Engineer: The site on tRNA (guanine-N(7)-)-methyltransferase from Verrucomicrobiota mixes arginines and acidic groups with exposed aromatic and aliphatic side chains. How does a 79-residue minibinder satisfy both kinds of surface?

The target is MATEEKEYVLRAACCVSGTGAADATGNTQHATRNTLLHEFRTILQPLDLAEHFPTSQPLEVELGCGDGSFIVEWAQRNPTRNFLGVERLTGRIRKPDKRGRRLGLTNLSLVRIEIGYFLEYLLPPASADAIHVYFPDPWPKVKHARNRLINERFTALARRALMPGGVVHLRTDHVDYFAQMLAVFRADKSFAETETPAELAAVTTDFEREFNAKGIPTNRASWLCGTTEAGS

The starting binder is NEEEIRKPINRLLDIAERVIEEIEDSDDDDEEEREDYKEELRDTIQYIERFPDKYFNDEMRERLEMIRKFLKEEDEDDD

Analyst: Every structure and outcome here is computed, not measured. Edits are to binder residues, and each candidate is built on and compared with the best design so far.

Engineer: Start with E22D+D36E. In helix 1, E22 pairs with target R88; in helix 2, D36 hydrogen-bonds to the target's G91 backbone. Does predicted binding rise, fall or hold?

Analyst: It falls, so the starting design stays. D22 keeps its salt bridge, but E36 loses the backbone bond, perhaps because it is too long.

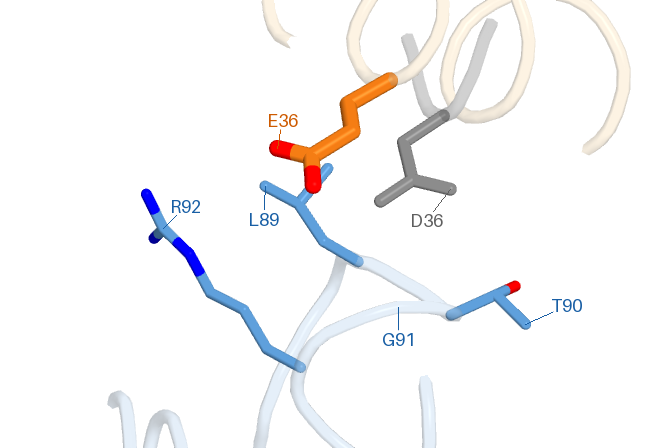
D36E beside target L89, T90, G91 and R92, with the old side chain gray, the new orange and target residues blue. These views use one predicted model apiece and draw its polar contacts as dashes; the discussion ignores those that don't recur across predictions.

Engineer: With E21F+D36K+D43N+K54R, would the binder hold more firmly? The old residues bond to target R146, G91, R112 and E5, respectively.

Analyst: No, far less firmly in the prediction, and it shifts position. All three salt bridges go, and K36 sits near target R92, where repulsion may contribute.

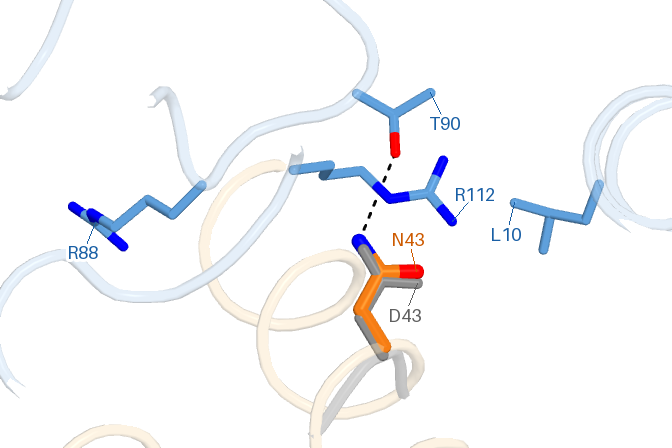
D43N near target R88, T90 and R112, with the old binder laid onto the new pose.

Engineer: Does E39L+R50N weaken or strengthen the association? In helix 2, E39 bonds to target T90 and R112, while R50 rests against target A13.

Analyst: It strengthens the modelled association and becomes the best design so far. L39 lies against T90, and N50 only grazes target C14. These contacts don't explain the gain.

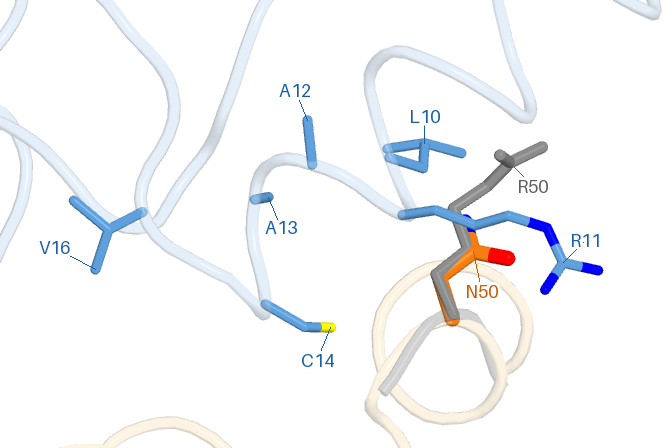
R50N near target A13 and C14.

Engineer: What does R18E+L39D do? R18, in helix 1, pairs with target E114 and lies against W139 and N147; L39 touches target T90.

Analyst: It lowers predicted binding and is dropped. E18 finds no lasting partner, D39 hardly touches the target, and binder E22 loses target R88. Reversing the charge beside E114 probably hurts.

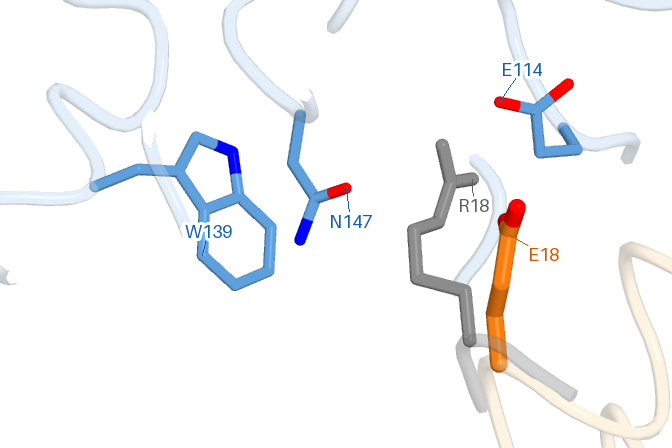
R18E with target E114, W139 and N147.

Engineer: Would K7E+S26I+D43S+Y47R give a firmer hold? K7 brushes target Y121, loop residue S26 has no steady partner, D43 pairs with target R112, and Y47 leans on target I43.

Analyst: Yes, firmer as modelled, and all four edits carry forward. R47 lies against target I43 and I113 and hydrogen-bonds to R112's backbone, despite their like charges. S43 also bonds to R112, and binder E40 switches from target R88 to R112. E7 nears target E120, while I26 stays free. The network around R112 may explain the gain, but no edit is isolated.

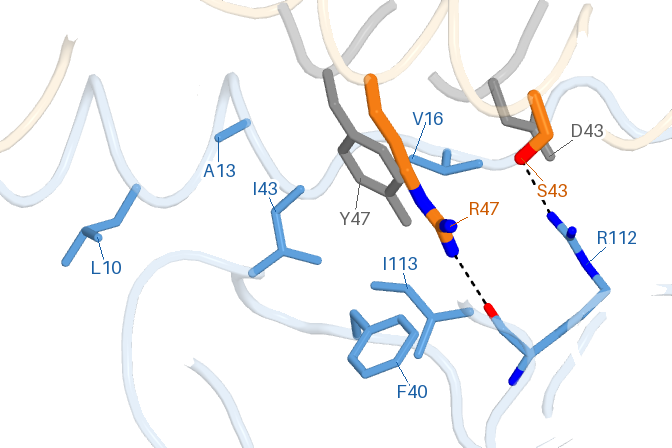
Y47R and D43S with target I43, R112 and I113.

Engineer: Does E22Q+D25E+E40P+N50S strengthen or weaken things? The three acids pair with target R88, K141 and R112, respectively; N50 has no stable contact.

Analyst: It greatly weakens the predicted association. The binder docks differently, with P40 against target H144, S50 at target E114 and those salt bridges gone. Proline may also distort helix 2.

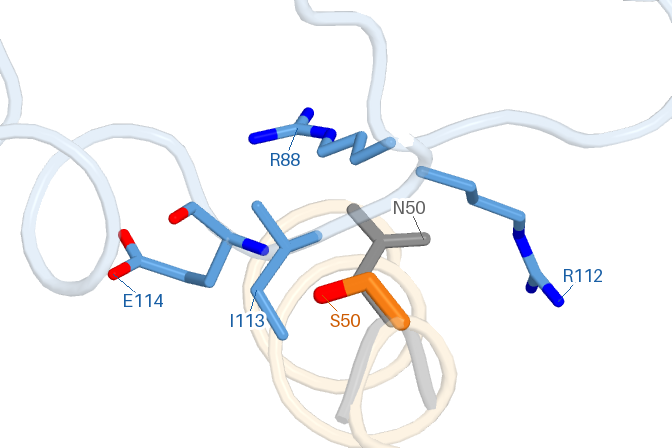
N50S with target R88, I113 and E114, with the old binder laid onto the new pose.

Engineer: Does E21K+E22K raise, lower or preserve binding? These glutamates pair with target R146 and R88.

Analyst: It sharply lowers predicted binding. The binder shifts, K21 loses contact, and K22 turns to target E114. Lysines probably suit this arginine-bearing surface poorly.

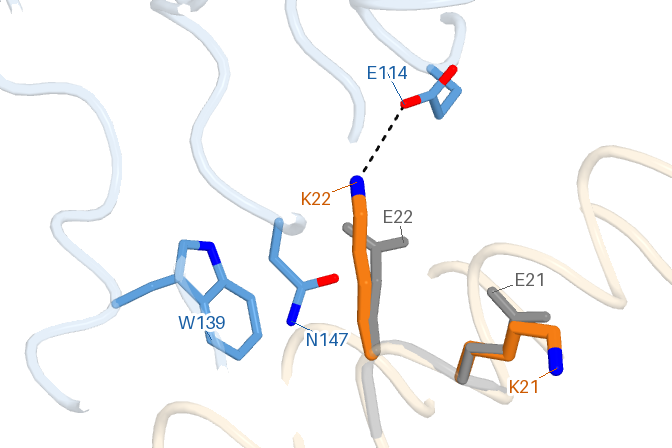
E22K and E21K near target E114, W139 and N147, with the old binder laid onto the new pose.

Engineer: Would P8K+V19L+D25A+F51L hold more firmly? P8 sits against target L44, Y117 and Y121. V19 grazes target R88, D25 pairs with target K141, and loop residue F51 touches L44.

Analyst: No, about as firmly in the model, so it isn't kept. K8 retains those neighbours and bonds to L44's backbone, while both leucines keep the old contacts. A25 gives up the salt bridge, which suggests it is dispensable.

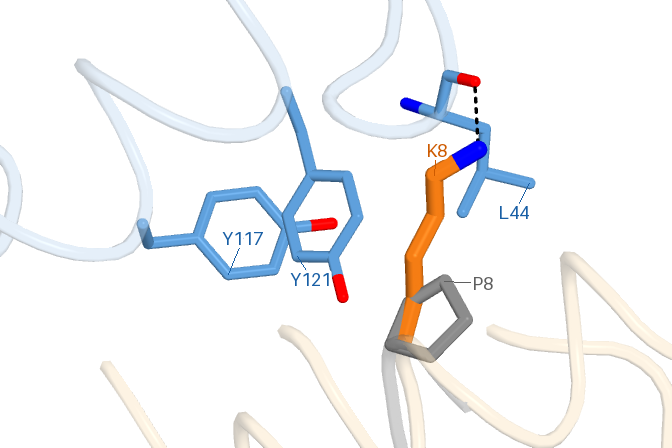
P8K with target L44, Y117 and Y121.

Engineer: How does R11W+R18M+E21D+L39N affect the association? R11 pairs with target E120 and lies against Y117 and Y121. R18 and E21 pair with target E114 and R146; L39 now just brushes target T90.

Analyst: The prediction is much weaker, with no reliable placement to read contacts from. Losing R18's charge is one plausible cause.

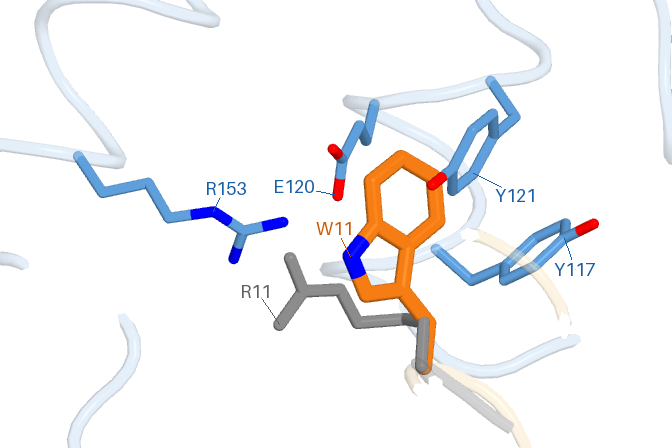
R11W with target Y117, E120, Y121 and R153, with the variant laid onto the earlier design's pose.

Engineer: Does binding rise or fall with R18Q+E22D+S43P+R47Y? R18 and E22 both touch target W139 alongside their salt bridges, and S43 and R47 bond to target R112.

Analyst: Predicted binding falls steeply. Q18 only skims target N147, D22 loses contact, and P43 and Y47 make no hydrogen bonds to R112. Both helices lose polar anchors, which likely adds up.

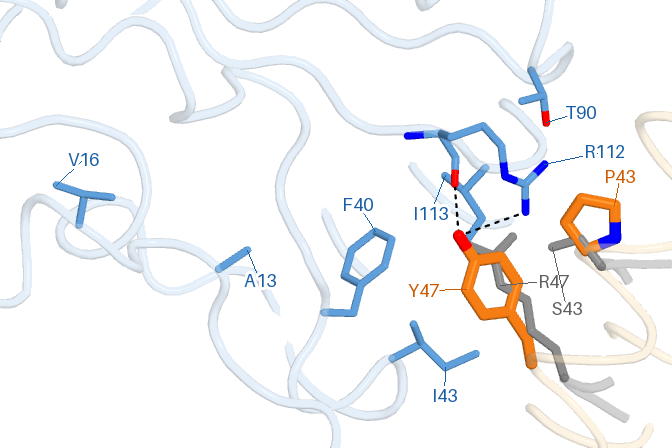
R47Y and S43P with target I43, R112 and I113.

Engineer: Would E21T+N50Y tighten the hold? E21 pairs with target R146, and N50 is unengaged.

Analyst: No, the computed hold is about the same, and neither edit is kept. T21 touches target H144, and Y50 reaches target A12 and V16. Either the R146 bridge matters little or the new packing offsets its loss.

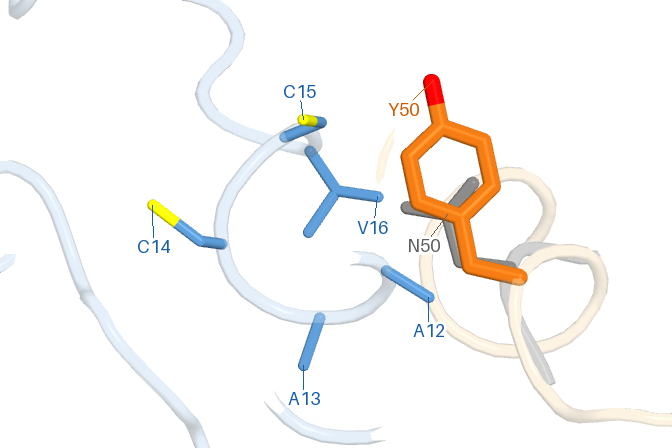
N50Y with target A12 and V16.

Engineer: Does D36L+E40F weaken or strengthen it? D36 now bonds to the backbone of target T90 and G91, and E40 pairs with target R112.

Analyst: It weakens the predicted association severely, leaving no dependable docking arrangement. Nonpolar side chains cannot replace those bonds, which is the likely trouble.

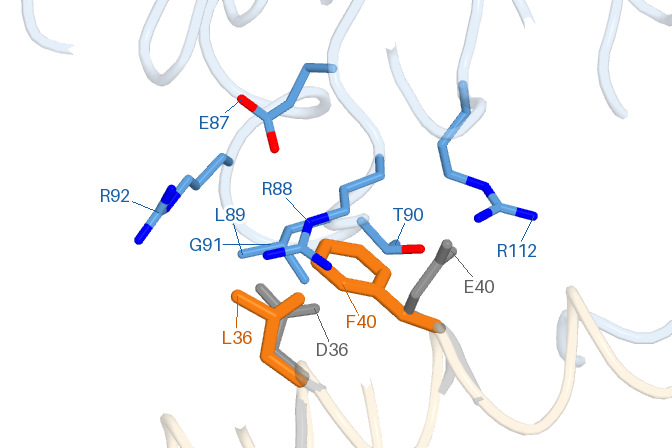
E40F and D36L near target R88, T90, G91 and R112, with the variant laid onto the earlier design's pose.

Engineer: What happens to binding with R11A+S43T? R11 contacts target Y117, Y121 and E120, close to R153; S43 bonds to target R112.

Analyst: Predicted binding is preserved, and the best design so far stands. A11 keeps only Y117, while T43's hydroxyl maintains the R112 bond. R11's attraction to E120 may be offset by repulsion from R153.

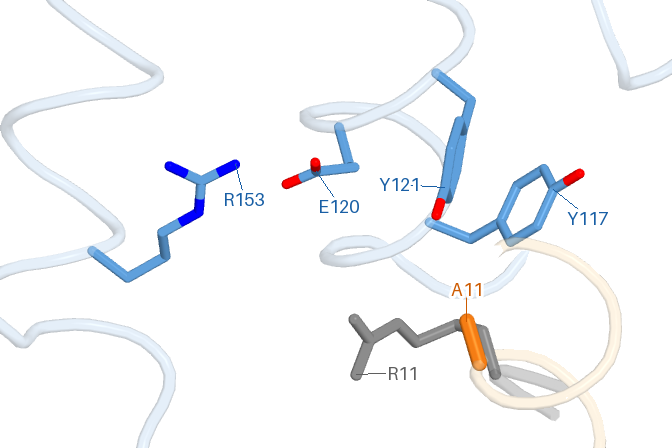
R11A with target Y117, E120, Y121 and R153.

Engineer: Would E7W+D36N hold more firmly? E7 sits near the like-charged target E120, and D36 bonds to the target's T90 and G91 backbone.

Analyst: No, the modelled hold is far looser. W7 rests on target Y121, N36 keeps only the G91 bond, and binder E40 swaps target R112 for R88. That loop may need aspartate's charge as well as its length, though W7 could share the blame.

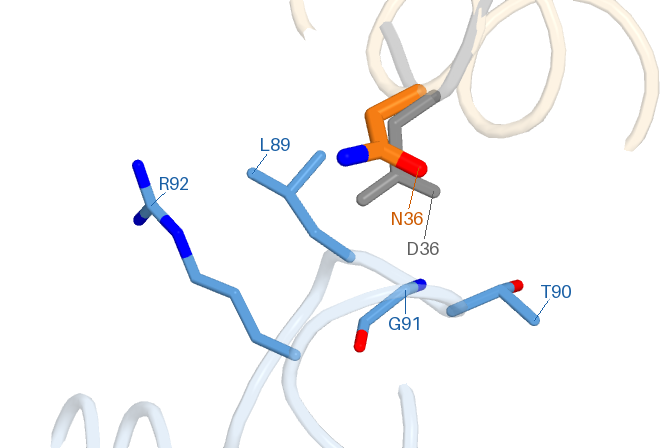
D36N with target L89, T90, G91 and R92.

Engineer: Does R18Y+D25L+D36W+N50Y strengthen or weaken the association? R18 and D25 pair with target E114 and K141, D36 holds the target's loop backbone, and N50 is free.

Analyst: It weakens it greatly in the prediction, with no trustworthy placement. Earlier candidates tolerate Y50 and the loss of D25, so suspicion falls on positions 18 and 36.

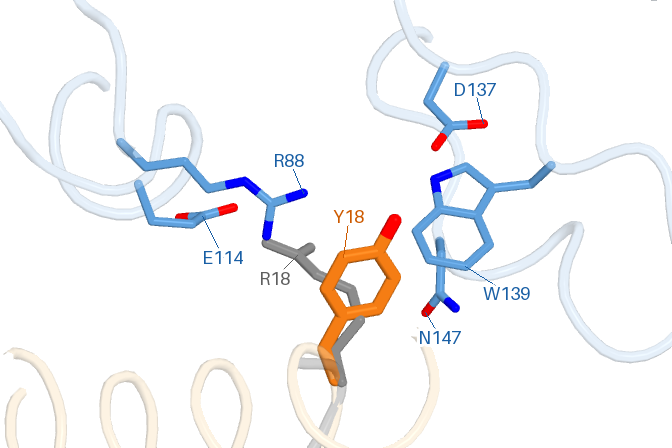
R18Y with target E114, W139 and N147, with the variant laid onto the earlier design's pose.

Engineer: Which design comes out best overall?

Analyst: The one carrying K7E+S26I+E39L+D43S+Y47R+R50N. It is predicted to bind better than the start, with a confidently modelled interface.

Its sequence is NEEEIREPINRLLDIAERVIEEIEDIDDDDEEEREDYKLELRSTIQRIENFPDKYFNDEMRERLEMIRKFLKEEDEDDD

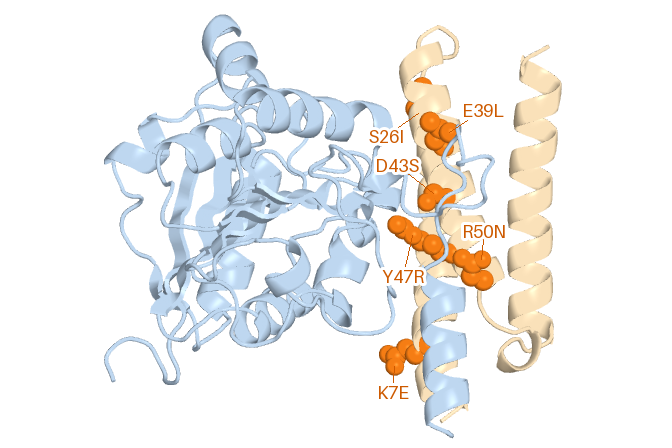
The whole final complex, target pale blue and binder pale orange, with side chains that differ from the start as orange spheres.

Engineer: So what does this target want from a binder?

Analyst: In helix 1, the predictions favor arginine at 18, against target E114 and W139, and glutamate at 22, facing target R88. In helix 2, they favor aspartate at 36 for the target's T90 and G91 backbone. Around target R112, they favor glutamate at 40, a small hydroxyl side chain at 43 and arginine at 47. Binder L12 and I15 supply nonpolar packing against target Y117, though neither is varied.

Binder positions 8, 11, 21, 25 and 50 look more forgiving. Every candidate combines edits, so these preferences are inferences. The predictions argue against replacing R18, E22 or D36, even with close relatives, against nonpolar groups in place of the helix 2 acids at 36 and 40, and against proline within that helix.